Scientist: Let's start with the surface the binder covers. The target is elongation factor 1-beta from Thermoplasmatales archaeon, possibly one domain of it. What does that surface offer?

Colleague: Mostly β-strands and a little loop. Nonpolar side chains are exposed there, with several lysines and an aromatic residue among them, so a binder can use both greasy contact and charge. Take every statement about binding here as a prediction: the structures and the outcomes are both computed, and neither is measured.

Scientist: The binder is a nanobody, and I number both chains straight along the sequences shown.

Target sequence: MGKVAIKFKLMPSDVSLNLESIKEQADKIMPHYAKIVKKEISPVAFGLKALFLTVVMPDQSPDEIVEKLEKIEGIESVTVEEVGLI

Starting nanobody, the first baseline: QVQLVESGGGLVQAGGSLRLSCAASGSTSNILDMGWYRQAPGKQRELVAVIPFDGSTTYADSVEGRSTISSDNAKNTVYLQLSSLKPEDTAVYYCNAIEFDEDRFGGGLDYWGQGTQVTVSS

Predicted starting complex, target first:
């Protein structure tokens, strides 16, 4: 069964959002078929940071995960940045 | 780095049972799959059972119905219960783990234990 790694970018709606606390919320909402293997907070522009999550999951649509992550309070948008085959 | 240590092998009569254990240590948080392989003298190493992080287990046909793979995540340990053992099951049993490779996006790293001998006498 093939698995993929997908990197998601989570953009906060407010520059003051504590992205460290969002890491823990991401763990709680992740479906059982998916595993977060890396969490990284990095600058994306002009004093703005985003949370990047690398998730290993079956080779299927990431839409459920995107929808769950978008519901985290304070997250404005979630986009897929990179996909790799494992 | 992940280190794997197998235990539970030994000599058993045909029809008997054994439980093999594989304890993982080191940096275990990104292990994706753990499993068991075996290698009889003069043969290639073959899959026995795999348990991925999501619990969707897979068994080789040769052991299906006679083996159960399970995990104890609190102990970072995977077990292989073998029953109704046959002389053909005689082999060195190896634990395997696949870790996500942080240095190469989408890659995996294989780790192997030293093996534990299972000998089934008739």
């Amino acid at each position: 069964m093939g698995k993929v790694a997908i990197k998601f970018k989570l953009m906060p709606s407010d520059v003051s959002l504590n992205l460290e606390s969002i890491k823990e919320q991401a763990d709680k909402i992740m479906p059982h078929y998916a595993k977060i293997v890396k969490k990284e907070i990095s600058p994306v522009a002009f004093g703005l940071k985003a949370l990047f999550l690398t998730v290993v999951m079956p080779d299927q649509s990431p839409d459920e995960i995107v929808e769950k992550l978008e519901k985290i309070e304070g997250i404005e948008s979630v986009t897929v940045e990179e996909v790799g085959l494992i | 780095q992940v280190q794997l240590v197998e235990s539970g092998g030994g000599l058993v009569q045909a029809g008997g049972s054994l439980r093999l254990s594989c304890a993982a240590s080191g940096s275990t948080s990104n292990i994706l799959d753990m499993g068991w392989y075996r290698q009889a003298p003069g043969k290639q190493r073959e899959l026995v059972a795999v348990i991925p992080f999501d619990g969707s287990t897979t068994y080789a046909d040769s052991v299906e119905g006679r083996s159960t793979i399970s995990s104890d995540n609190a102990k970072n340990t995977v077990y292989l219960q073998l029953s109704s053992l046959k002389p053909e099951d005689t082999a060195v049993y190896y634990c395997n783990a696949i870790e996500f490779d942080e240095d190469r996006f989408g890659g995996g790293l294989d780790y192997w234990g030293q093996g534990t001998q299972v000998t089934v006498s008739s």

Colleague: In the starting model, CDR1, CDR2 and CDR3 all take part. Ser29 of the binder makes a backbone hydrogen bond to target Lys35. Binder Asn30 lies against target Val37, and its side chain hydrogen-bonds to that residue's backbone.

Scientist: The first mutant is Phe105→Gln, in CDR3. The binder's Phe105 lies against target Ala5, Ile6, Lys7, Thr54, Glu82, Val83 and Gly84. What does the mutation do?

Colleague: It is predicted to bind more weakly, so the baseline stays. Gln105 keeps no lasting contact with the target. Two salt bridges appear elsewhere, from binder Asp54 to target Lys3 and from binder Glu102 to target Lys38, but they don't seem to make up the loss. The likely reason is that glutamine lacks the large nonpolar ring that covered this area.

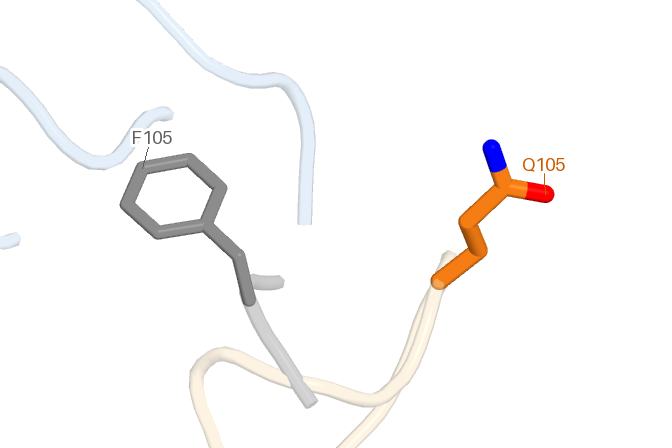
Close-up of Phe105→Gln, old side chain gray and new one orange, with the old binder laid onto the new pose; target residues would be blue, but none is close enough to be drawn. Dashes in these pictures mark polar contacts in a single prediction; only those that persist from model to model count as bonds in the text.

Scientist: Now CDR1. Leu32 of the binder sits against target Val56. What about Leu32→Tyr?

Colleague: Predicted affinity falls, and Leu32 is kept. The model gives no trustworthy placement for Tyr32, so its contacts can't be read. Perhaps the larger, more polar side chain suits this spot less well than leucine, but the contacts don't show it.

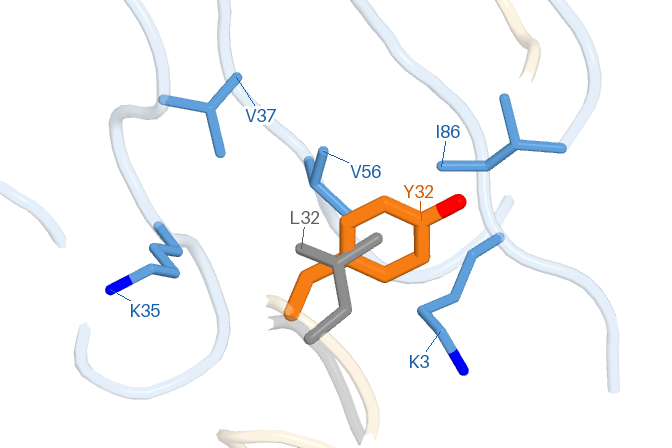
Close-up of Leu32→Tyr with target Lys3, Lys35, Val37, Val56 and Ile86.

Scientist: Leu32→Met at the same place keeps the side chain nonpolar, next to the same Val56. How does that mutant fare?

Colleague: It too is predicted to weaken binding, and the baseline is unchanged. The position of Met32 is also unreliable in the model. Methionine is about as nonpolar as leucine, so lost greasiness can't be the whole story, and the contacts leave this result unexplained.

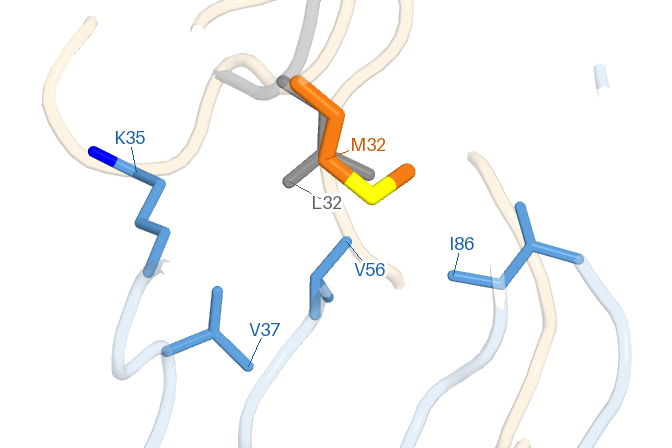
Close-up of Leu32→Met with target Lys35, Val37, Val56 and Ile86.

Scientist: And Leu32→Gln, which puts a polar amide beside Val56?

Colleague: That mutant is predicted to destabilize the complex by a large margin, so leucine stays again. No dependable pose comes with it. A likely reason is that a polar side chain gains little beside nonpolar valine.

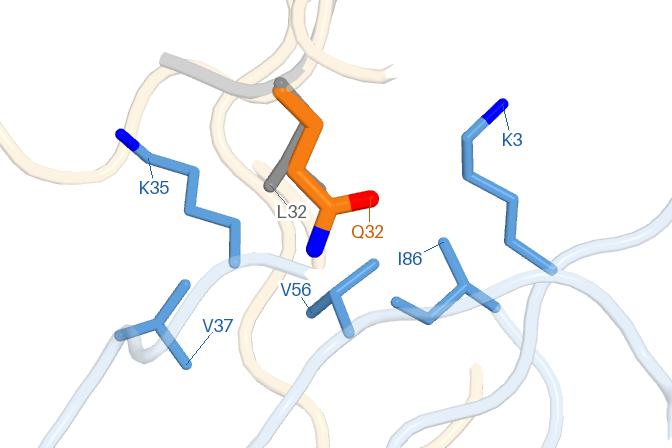
Close-up of Leu32→Gln, laid onto the earlier design's pose, with target Lys3, Lys35, Val37, Val56 and Ile86.

Scientist: On to CDR2. The binder's Phe53 touches target Lys3, Tyr33, Ala34, Lys35 and Val56. What happens with Phe53→Met?

Colleague: Binding is predicted to be much weaker, and Phe53 remains in the baseline. The model isn't sure where Met53 goes. Methionine is nonpolar but has no aromatic ring, and I'd infer that the ring matters among these neighbors, which include a tyrosine and two lysines.

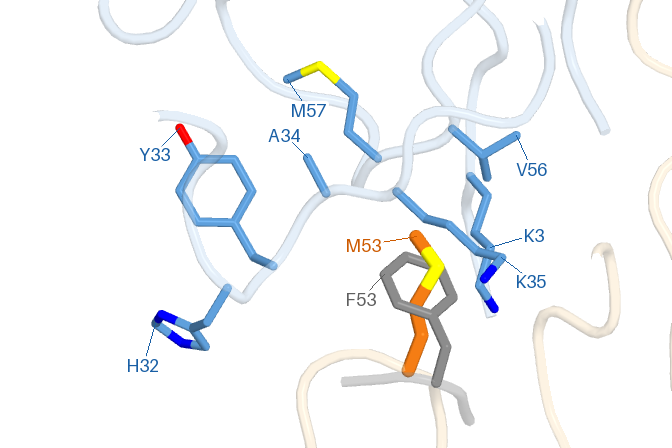
Close-up of Phe53→Met with target Lys3, His32, Tyr33, Ala34, Lys35, Val56 and Met57.

Scientist: Back to CDR3, where the binder's Phe100 contacts target Ala5, Val37, Thr54 and Val56. The mutation is Phe100→Tyr.

Colleague: This mutant is predicted to bind better, and it becomes the new baseline. Tyr100 still meets Val37, Thr54 and Val56; it gives up Ala5 and picks up Ile86. Binder Glu102 also gains a backbone hydrogen bond to target Lys38. Tyrosine keeps the aromatic ring and adds a polar hydroxyl, which may suit a patch that is mostly nonpolar but not entirely so.

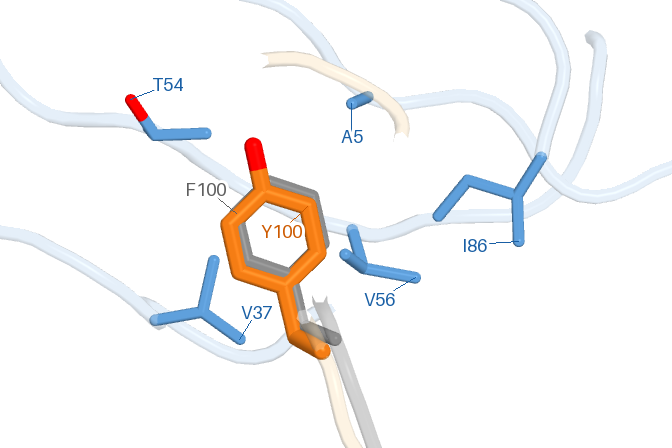
Close-up of Phe100→Tyr with target Ala5, Val37, Thr54, Val56 and Ile86.

Scientist: With Tyr100 in place, the next mutation is Gly106→Asn. Gly106, also in CDR3, only grazes target Ala5, Leu85 and Ile86.

Colleague: Predicted affinity stays about the same, so the baseline isn't replaced. Asn106 does reach the target: it lies against Gly84, Leu85 and Ile86, and its side chain hydrogen-bonds to the backbone of Leu85. Meanwhile, Tyr100 loses Thr54 and Ile86, and Glu102 loses its backbone bond to Lys38. The gains and losses probably offset each other.

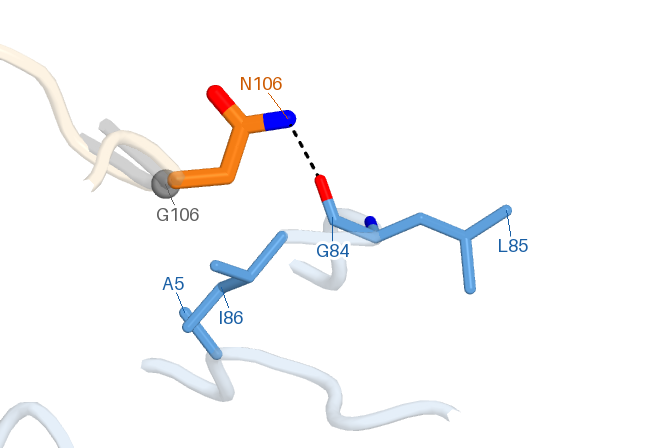
Close-up of Gly106→Asn with target Ala5, Gly84, Leu85 and Ile86.

Scientist: Now Tyr100→Lys. In the baseline, Tyr100 touches target Val37, Thr54, Val56 and Ile86.

Colleague: The complex is predicted to be strongly destabilized, and Tyr100 is kept. Lys100 has no well-defined place in the model. Lysine brings a positive charge and no ring to a spot lined largely by nonpolar side chains, which is a plausible reason for the drop.

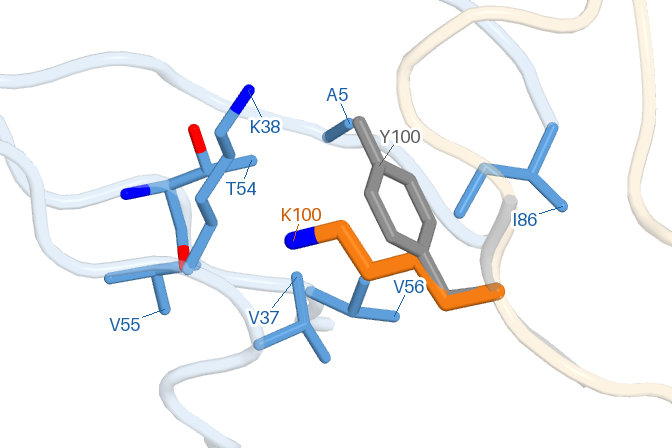
Close-up of Tyr100→Lys, laid onto the earlier design's pose, with target Ala5, Val37, Lys38, Thr54, Val55, Val56 and Ile86.

Scientist: The next mutant carries two changes in CDR2, Pro52→Ala/Asp54→Tyr. Pro52 is only lightly in contact with target Met1 and Lys3, and Asp54 with Lys3, His32 and Tyr33.

Colleague: Predicted affinity rises by a large margin, and the pair joins Tyr100 in the new baseline. Ala52 now rests on Met1, while Tyr54 lies against Lys3, Tyr33 and Pro58. The broad aromatic side chain probably covers more of the target than aspartate did. Still, the two mutations came together, so neither can be given the credit alone.

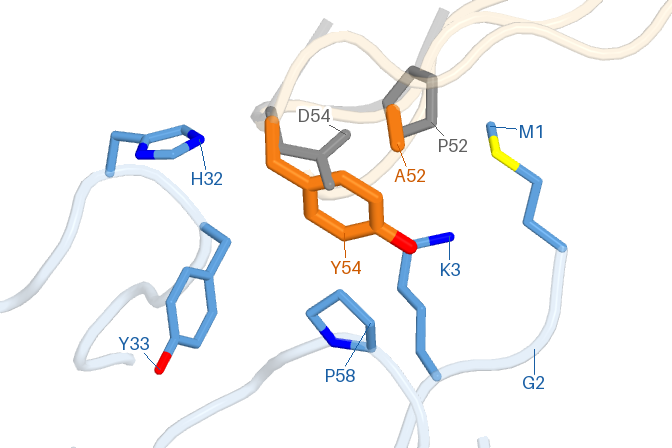
Close-up of Pro52→Ala/Asp54→Tyr with target Met1, Gly2, Lys3, His32, Tyr33 and Pro58.

Scientist: Another pair: Ile31→Leu in CDR1 with Tyr54→Gln in CDR2. Ile31 has only slight contact with target Lys35, and Tyr54 has the three contacts you just named.

Colleague: This one is predicted to bind far worse, and the baseline holds. Leu31 touches Lys35 as lightly as isoleucine did. Gln54 keeps Tyr33 but loses Lys3 and Pro58. The lost aromatic contact is the likelier cause, though the pair was never split.

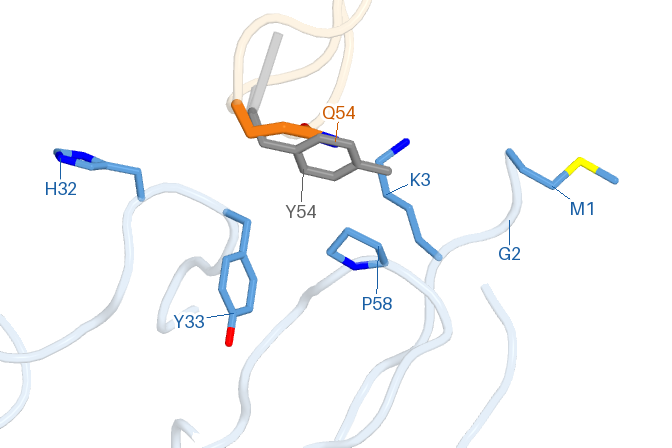
Close-up of Tyr54→Gln with target Met1, Gly2, Lys3, His32, Tyr33 and Pro58.

Scientist: What about Tyr54→Phe/Ser56→Arg, both in CDR2? Tyr54 is as before, and Ser56 just brushes target Met1.

Colleague: It is predicted to weaken binding greatly, so Tyr54 and Ser56 stay. Neither new side chain is placed reliably. Phenylalanine removes the hydroxyl, and arginine adds positive charge to a region that already holds target Lys3. Either could hurt, and this mutant can't say which does.

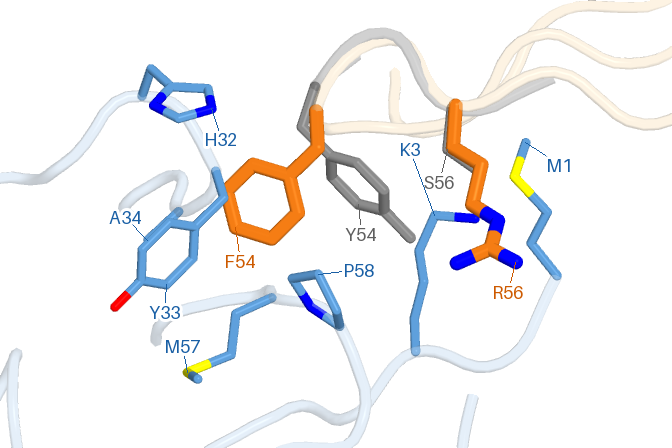
Close-up of Tyr54→Phe/Ser56→Arg, laid onto the earlier design's pose, with target Met1, Lys3, His32, Tyr33, Ala34, Met57 and Pro58.

Scientist: Gly108→Val is next, near the end of CDR3. Gly108 has no lasting contact with the target.

Colleague: The mutation is predicted to strengthen binding, and Val108 enters the baseline. Its only new contact is a faint one with target Ile86. Two nonpolar side chains meeting is favorable, but so slight a touch doesn't fully explain the gain.

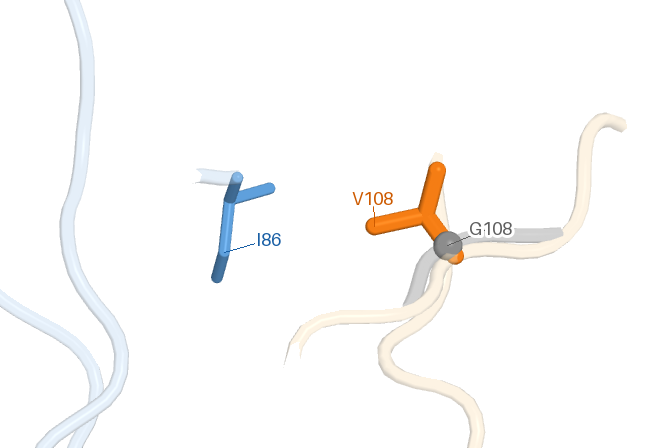
Close-up of Gly108→Val with target Ile86.

Scientist: Then Asp33→Asn in CDR1. In the baseline, Asp33 forms a salt bridge with target Lys3.

Colleague: This mutant is predicted to bind more weakly, and aspartate is retained. Asn33 still reaches Lys3, but through a hydrogen bond. Asparagine is neutral, so the attraction between opposite charges is gone, which probably accounts for the loss.

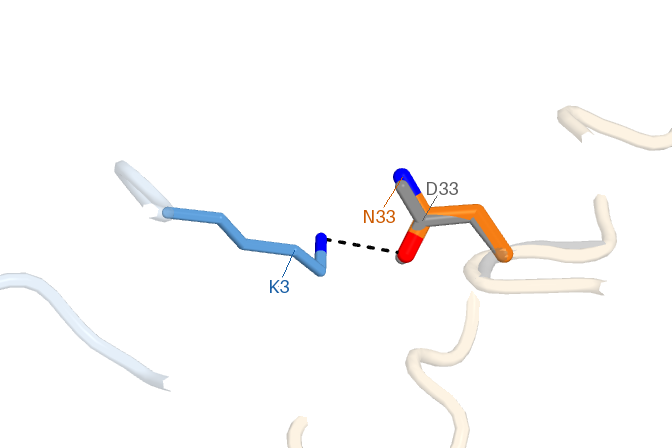
Close-up of Asp33→Asn with target Lys3.

Scientist: Tyr100→Lys comes up again, now with Ala52, Tyr54 and Val108 present. Tyr100 still contacts target Val37, Thr54, Val56 and Ile86. Does the new background change the answer?

Colleague: No, predicted affinity again falls sharply, and the baseline keeps Tyr100. Lys100 is still without a reliable placement. The same inference holds: a charged side chain without a ring is a poor substitute here.

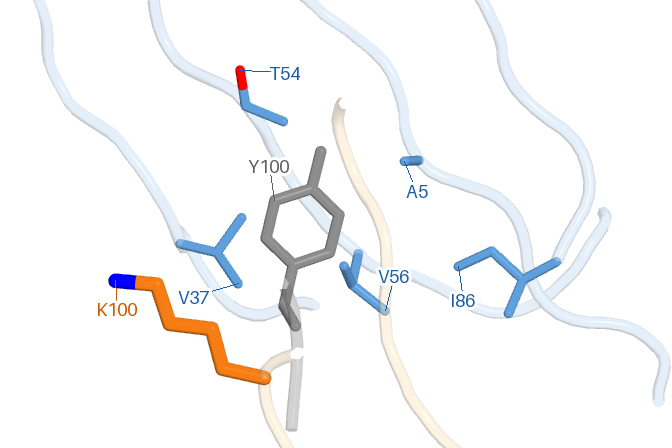
Close-up of Tyr100→Lys in the later baseline with target Ala5, Val37, Thr54, Val56 and Ile86.

Scientist: Phe105→Arg returns to the first position we discussed. Phe105 now lies against target Ala5, Ile6, Lys7, Thr54, Glu82 and Val83. Could arginine use Glu82?

Colleague: The prediction gives no sign of it. The mutant is predicted to bind much worse, Phe105 stays, and Arg105 isn't confidently positioned. Arginine, like glutamine, replaces a nonpolar ring with a polar group, and the possible attraction to Glu82 evidently doesn't compensate.

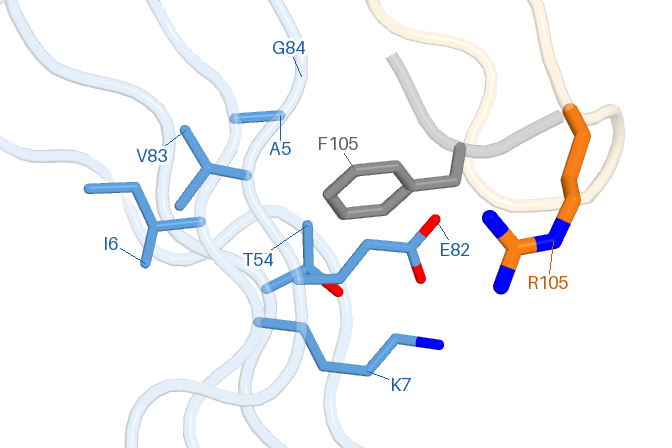
Close-up of Phe105→Arg, laid onto the earlier design's pose, with target Ala5, Ile6, Lys7, Thr54, Glu82, Val83 and Gly84.

Scientist: Last, Gly106→Thr. The glycine still has only marginal contact with target Ala5, Leu85 and Ile86.

Colleague: There is essentially no change in predicted binding, so the baseline stands. Thr106 settles against Gly84 and Leu85, but Tyr100 loses its contact with Thr54. As with asparagine, a local gain seems to be paid for nearby.

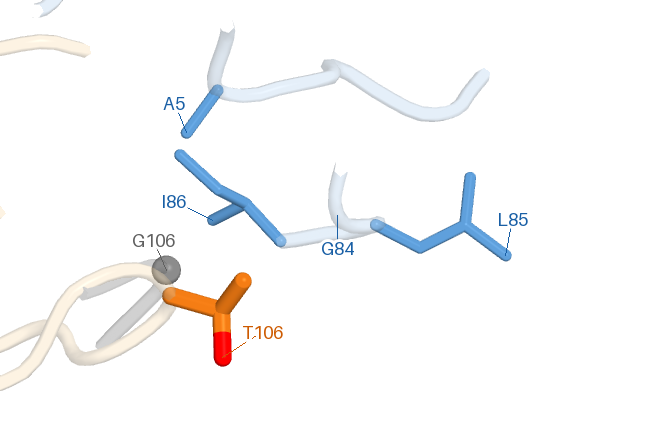
Close-up of Gly106→Thr with target Ala5, Gly84, Leu85 and Ile86.

Scientist: So which design finishes as the overall best?

Colleague: The Gly108→Val mutant, which also carries Phe100→Tyr and Pro52→Ala/Asp54→Tyr. It is predicted to bind far better than the starting nanobody, and its modeled interface is confident.

Final nanobody: QVQLVESGGGLVQAGGSLRLSCAASGSTSNILDMGWYRQAPGKQRELVAVIAFYGSTTYADSVEGRSTISSDNAKNTVYLQLSSLKPEDTAVYYCNAIEYDEDRFGGVLDYWGQGTQVTVSS

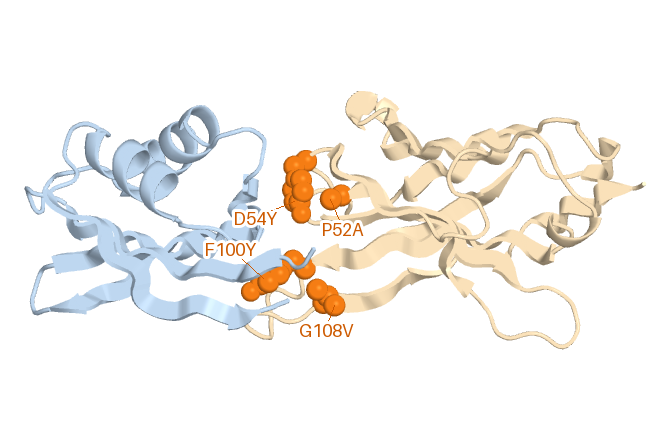
The whole final complex, with the target pale blue, the binder pale orange, and the side chains that differ from the start shown as orange spheres.

Scientist: What does this target want from a binder, then?

Colleague: The predictions favor aromatic side chains at three or four key places. Phe105 covers the strand surface around Ala5, Ile6 and Val83, and neither glutamine nor arginine replaces it. Phe53 sits over Tyr33, Ala34, Lys35 and Val56, where methionine falls well short. At position 100, tyrosine is favored over phenylalanine, and lysine fails in both backgrounds. Tyr54 looks valuable beside Lys3, Tyr33 and Pro58, but every test of it came with a second mutation, so that lesson is less certain.

Scientist: And the smaller or charged positions?

Colleague: Keep leucine at 32, against Val56; tyrosine, methionine and glutamine all lose there, glutamine most heavily. Keep a negative charge at 33 to pair with Lys3. Valine at 108 is favored, for reasons the contacts only partly show. Position 106 tolerates asparagine or threonine without benefit. Ser29 and Asn30 hold Lys35 and Val37 in the model, but no mutation tests them.

Scientist: What should a designer avoid?

Colleague: Polar or positively charged replacements where an aromatic ring covers the nonpolar patch, above all at 100 and 105. Be wary, too, of judging a mutation by its new contacts alone: at 106 they came with losses nearby, and predicted binding did not improve.